Binder variants against the SUI1 homolog of Thermococcus onnurineus

The target was the protein translation factor SUI1 homolog from Thermococcus onnurineus.

Target sequence: MPRIVNPLDEMLFKEVLKEQQRIRVYIEKARYGKLKTIIEGIDEKEFDLEDIAKKLKAKLACGGTVKKGRIELQGDHREKVKKLLADLGFSEDLIEIE

Starting minibinder sequence: SVAELLKRIKEKLEELARLPGGKKKAEHLKKILEEMKKNGEAIEKKLERLLKAVETIIARRDARAAQ

This is the structural model for those sequences.
Amino acid sequence: MPRIVNPLDEMLFKEVLKEQQRIRVYIEKARYGKLKTIIEGIDEKEFDLEDIAKKLKAKLACGGTVKKGRIELQGDHREKVKKLLADLGFSEDLIEIE
Amino acid sequence: SVAELLKRIKEKLEELARLPGGKKKAEHLKKILEEMKKNGEAIEKKLERLLKAVETIIARRDARAAQ
């Protein structure tokens, strides 16, 4: 089946695609000595990074943005992000905290 | 039949839950299964597609474990 056109089939296809997402979660320095958590490796052509970021921000009660295929979250949330992404169906064994 | 497909899906989800890192994925897919039950039209075809997706996920995880 080359193209899935109904909402259920598209959802199930995305669940399978999540098994291919090798995700890196790491820290970058932000302004004023603060830290930000970077999530990299989720294919933005297949997944809505703004929607994922919205869900993560809500669960973590933090700010954040999406830039250039990366999700940036205020603060150090590395371990929590790994668990939250797993809750969203991404493969925990393909999520590397650096 | 719907009952047979449900049994097979539950068996496959248990198999997935026993794989390394598979427990959370299995719980996520169980939520999808419960949502399908609420939207009952074409349930047999929906369950067939879910079963196929679960089998594919298991196969991909098995392949990763072999690397």

Nothing was measured in the lab, and every structure and outcome here came from computational prediction.

With K24M, I32V and R60P, the binder's predicted association with the target seemed to deteriorate sharply. In the starting design, K24 had formed a salt bridge with target D87, I32 had rested against target M11 and E15, and R60 had hydrogen-bonded to the backbone of target V16. The mutant could not be placed reliably. A proline within helix 3 may have distorted it, but the changes were not separated. The starting design remained the current lead.

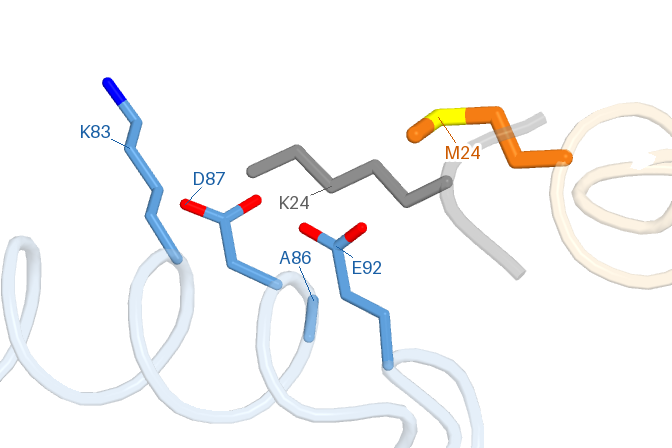
Binder change K24M near target K83, A86, D87 and E92, with the old side chain gray, the new one orange and target residues blue. In every panel, a dashed line is a polar contact in that particular model; the description keeps to bonds found in a majority of the models.

Under E15I, K24A and L50F, the interface was predicted to become much stronger. The binder's own position 15, in helix 1, made no steady target contact before or after. A24 still touched target A86 but gave up the salt bridge to D87. F50 took over the leucine's contact with target L12, which gained binder A53 as a neighbor and lost binder M36. The larger ring plausibly covered this hydrophobic spot better. This mutant became the current lead.

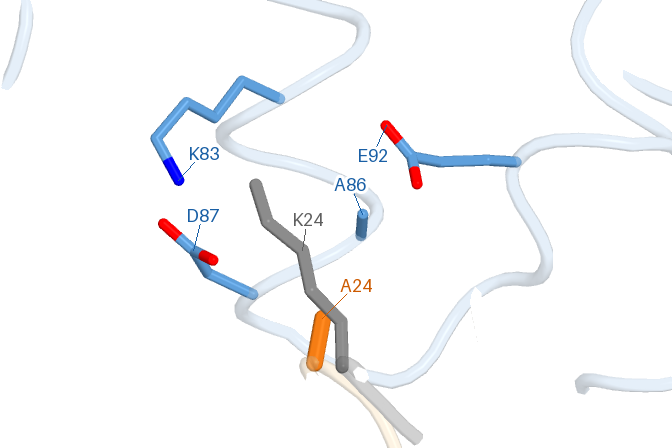
Binder change K24A near target K83, A86, D87 and E92.

In the presence of F50L, modelled binding appeared greatly diminished. The restored leucine only grazed target L12, and although binder M36 returned to that residue, A53 lost it. Binder I57 and R61 also lost packing against target E15 and E19, respectively. This reversal isolated position 50 and suggested that phenylalanine had supplied much of the preceding gain, so F50 stayed.

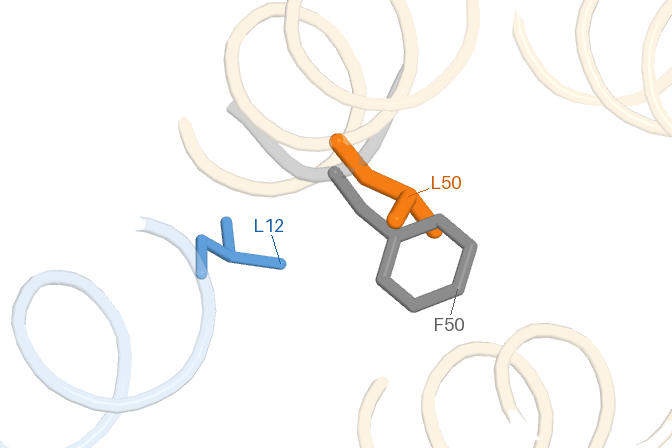
Binder change F50L beside target L12.

With R49K, F50H and R60I, the computed association seemed to worsen markedly. K49 preserved the salt bridge to target D9, H50 still lay against target L12, and position 60 moved from target V16 to E19. Histidine is more polar than phenylalanine and may have been a poor partner for a leucine, though its share of the loss was not isolated. The current lead was retained.

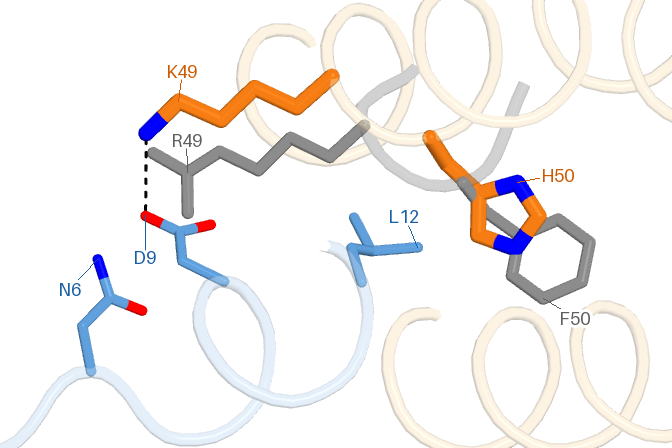
Binder changes R49K and F50H near target N6, D9 and L12.

Under A24K and R60I, the interface was expected to become stronger. K24 recovered the salt bridge to target D87 while staying against A86. I60 packed against target E19, whereas the arginine had leaned on V16. Binder K25 also gained packing on target E19 as R61 lost it. Either the restored charge pair or the new nonpolar contact could have helped, and both changes entered the current lead.

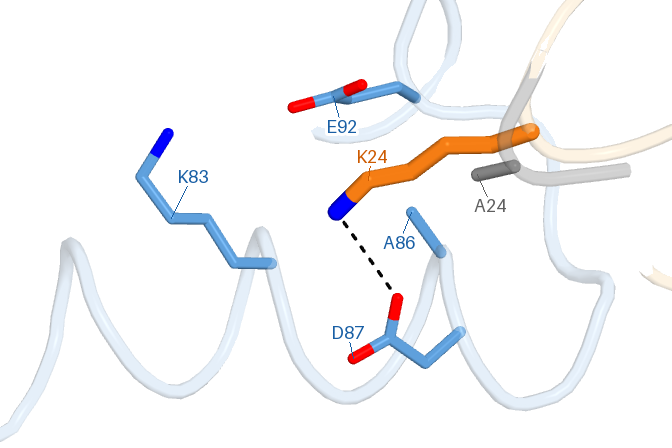
Binder change A24K near target K83, A86, D87 and E92.

In the presence of F50L on this new background, predicted binding appeared much reduced. Leucine again scarcely reached target L12, and binder M36 again moved in, while I32 lost target M11. Seeing the same result in both backgrounds supported the inference that this position needed the reach of the ring. F50 was kept.

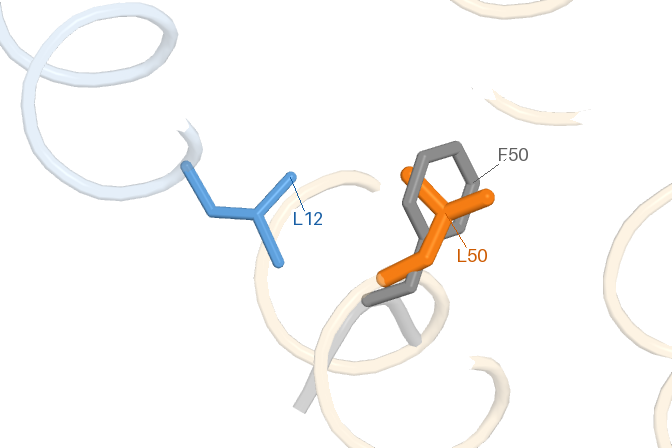
Binder change F50L and target L12.

With L29R, the modelled association seemed to deteriorate severely. L29, in helix 2, had packed against target E15, and the mutant had no dependable pose. Arginine might look like a natural partner for glutamate, but the leucine probably provided a close nonpolar fit that a long, charged side chain could not reproduce. The change was dropped.

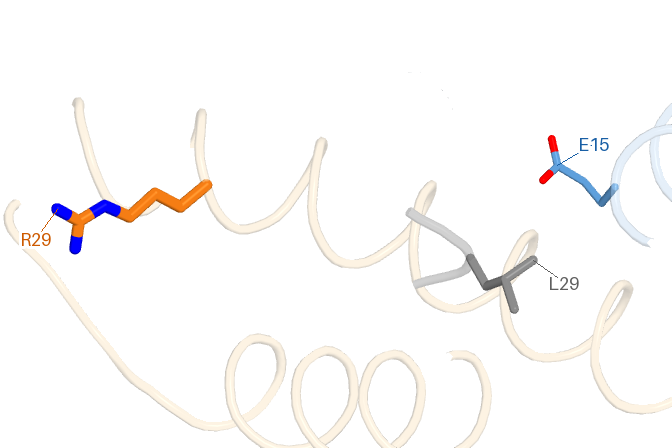
Binder change L29R near target E15, overlaid on the current lead's pose.

Under K46M, I57K and R64N, the interface was predicted to become far weaker. Along helix 3, K46 had touched target L8, I57 had covered target V16 and E19, and R64 had formed salt bridges with target E19 and D93. No trustworthy arrangement emerged for the mutant. A charge beside the valine and the loss of the arginine were both plausible causes, and none of the changes was kept.

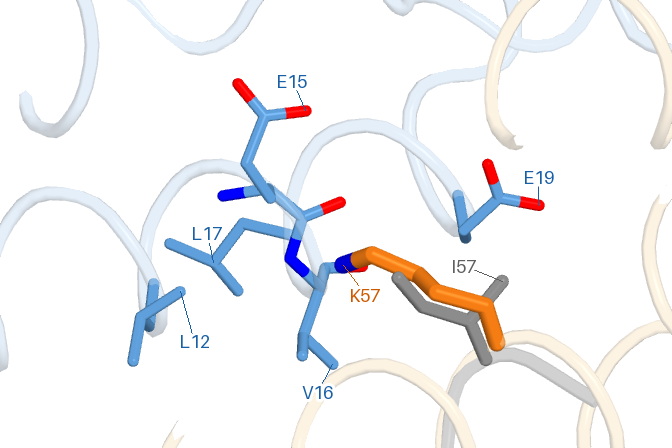
Binder change I57K near target L12, E15, V16 and E19, overlaid on the current lead's pose.

In the presence of K25W and R61N, computed binding appeared greatly diminished. K25 had paired with target E15 and E19 and hydrogen-bonded to the backbone of target E15 and G89, while R61 had also paired with E19. The mutant's placement was uncertain, but removing positive charge from this acidic patch and adding a bulky ring could each have hurt. The current lead stood.

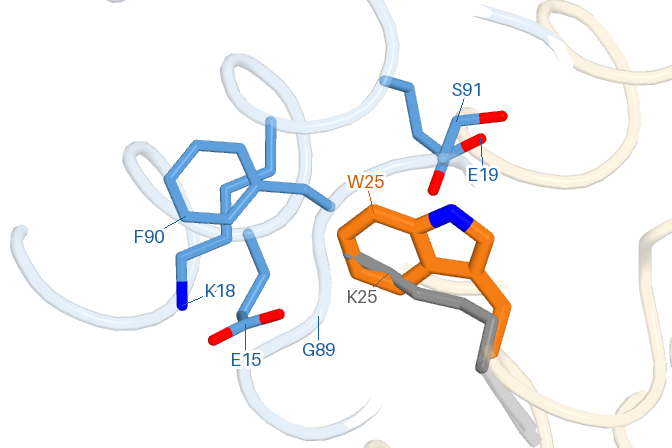
Binder change K25W near target E15, K18, E19 and G89, overlaid on the current lead's pose.

With R64N alone, the predicted association seemed to fall off steeply. Besides its salt bridges to target E19 and D93, the arginine had hydrogen-bonded to target S91 and the E19 backbone and lain against L94. Asparagine made no lasting target contact, presumably because it lacked both the length and the charge. R64 was retained.

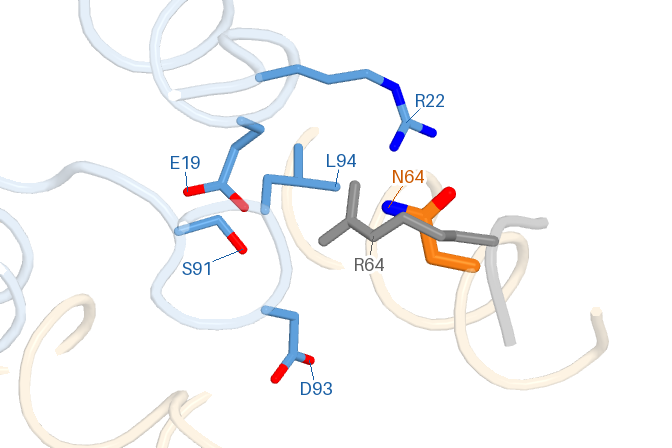
Binder change R64N near target E19, S91, D93 and L94.

Under K25E and H28N, the modelled interface became much weaker. H28 had hydrogen-bonded to target E15 and fitted against target L88 and G89, next to the salt bridges made by K25. The mutant found no convincing position. Glutamate at 25 would probably have been repelled by target E15 and E19, and the smaller asparagine may have added to the damage. Both were discarded.

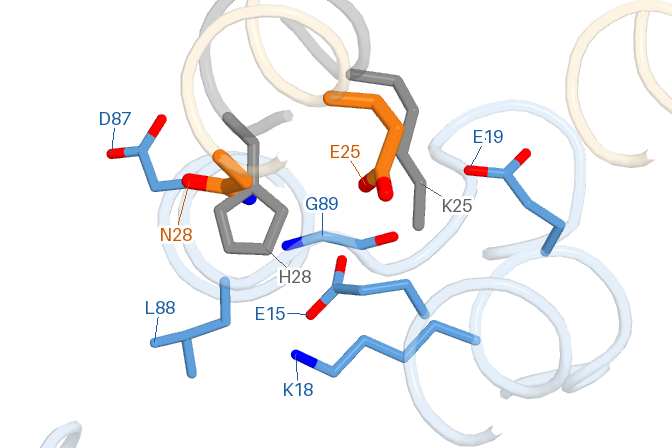
Binder changes H28N and K25E near target E15, E19, L88 and G89, overlaid on the current lead's pose.

In the presence of E44P, predicted binding appeared enhanced. Neither residue made steady contact with the target, so the contacts did not explain the gain. Position 44 lay near the beginning of helix 3, where proline is often tolerated and may have steadied the backbone. The change joined the current lead.

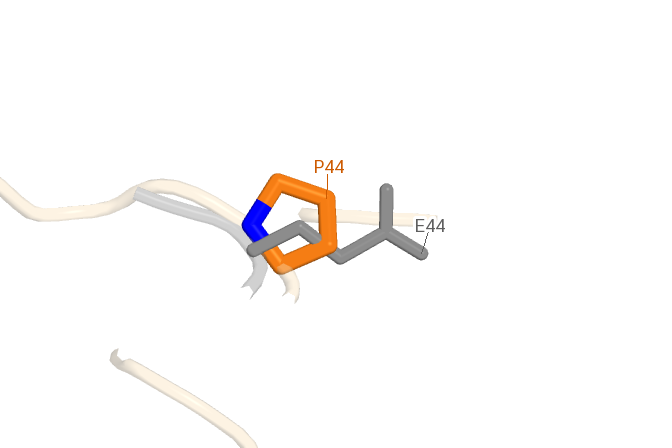
Binder change E44P, with no target residue close enough to draw.

With K25V and I32T, the computed association seemed to deteriorate greatly. V25 kept only a contact with target G89, losing the lysine's salt bridges and backbone hydrogen bonds. T32 still touched target M11 but no longer E15. A new hydrogen bond from binder H28 to the backbone of target L88 apparently could not offset the looser hold around target E15. The mutant was set aside.

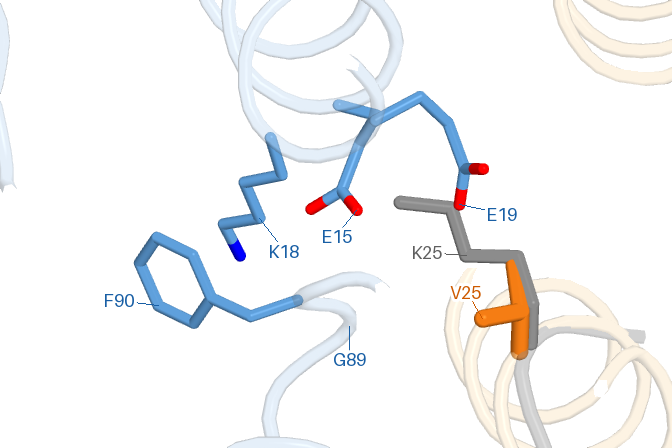
Binder change K25V near target E15, K18, E19 and G89.

Under K24Q and R61N, the interface was expected to become weaker. Both positions kept their partners, but the salt bridges became hydrogen bonds, from Q24 to target D87 and from N61 to target E19. This suggested that charge mattered at one or both sites, with neutral amides only a partial substitute. The current lead kept K24 and R61.

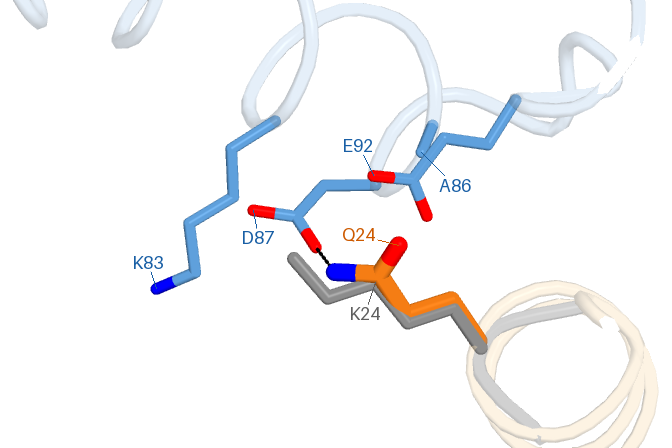
Binder change K24Q near target K83, A86, D87 and E92.

In the presence of A53V, modelled binding appeared essentially unaffected. Valine kept the alanine's contact with target L12 and also reached V16. Binder K24 gained a hydrogen bond to the backbone of target K83, while I32 lost target M11. There seemed to be room for a slightly larger side chain but no net benefit, and A53 stayed.

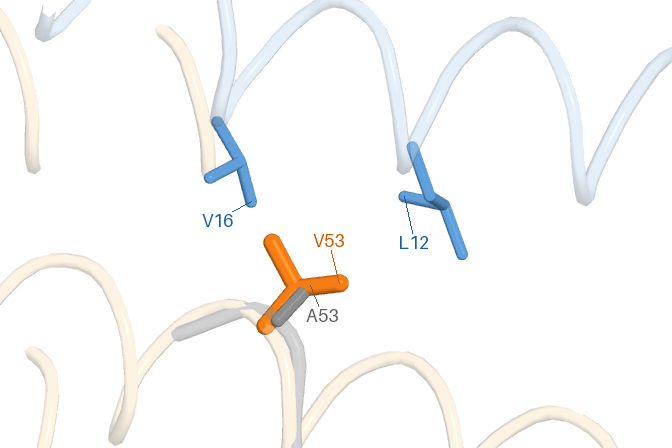
Binder change A53V beside target L12 and V16.

With K25H, L29K and F50Y, the predicted association seemed to worsen drastically. These changes replaced the lysine that bridged target E15 and E19, put a charge where leucine had met target E15, and added a hydroxyl to the ring facing target L12. Any could have been costly, and without a reliable pose the cause remained open. None was carried forward.

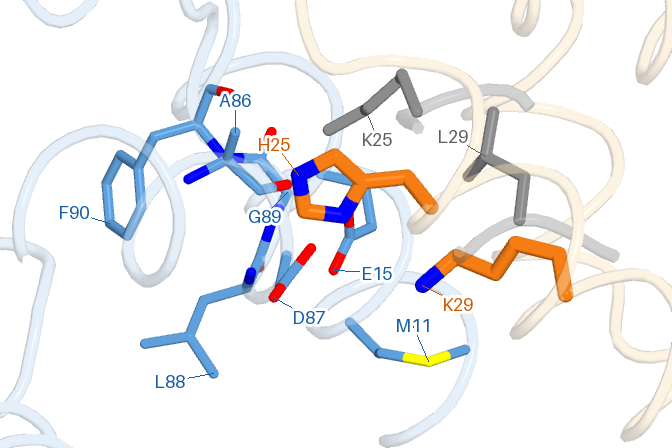
Binder changes K25H and L29K near target M11, E15, L88 and G89, overlaid on the current lead's pose.

Under M36N, T56W and I60Y, the computed interface became far weaker. M36 had touched target L8, T56 had met target V16, and I60 had lain against target E19 and Q20. The mutant could not be positioned with confidence. The large rings may have crowded the target helix, or asparagine may have suited target L8 poorly. The current lead was unchanged.

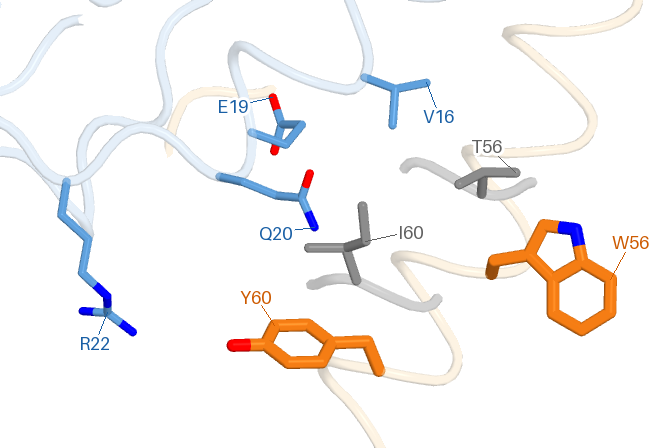
Binder changes I60Y and T56W near target V16, E19, Q20 and R22, overlaid on the current lead's pose.

The best design overall carried E15I, E44P, L50F and R60I, with K24 back as in the start. It was predicted to bind far better than the starting design, through a confidently modelled interface.

Final sequence: SVAELLKRIKEKLEILARLPGGKKKAEHLKKILEEMKKNGEAIPKKLERFLKAVETIIAIRDARAAQ

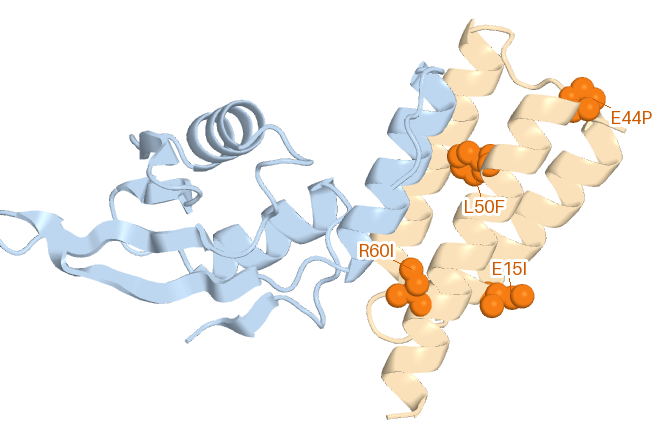
The whole final complex, with the target pale blue, the binder pale orange and side chains that differ from the start as orange spheres.

The predictions favored a binder whose helices 2 and 3 covered target L8, M11, L12 and V16 with mostly nonpolar side chains. The clearest preference was for phenylalanine at binder position 50, against target L12. Binder L29, I32, M36, T56, I57 and I60 extended the packing, and either alanine or valine served at 53. Away from the interface, proline was favored at 44.

The predictions also favored long, positive side chains facing the target's acidic residues. Binder R64, reaching target E19, S91 and D93, had the most direct support. K25 between target E15 and E19, K24 at target D87, R61 at target E19 and the hydrogen bond from H28 to target E15 were supported only by combined changes. The single changes to avoid were leucine at 50, arginine at 29 and asparagine at 64. Combined mutants also argued, less decisively, against removing the positive charge at 25, adding a charge at 57, and placing proline at 60 or large rings at 56 and 60.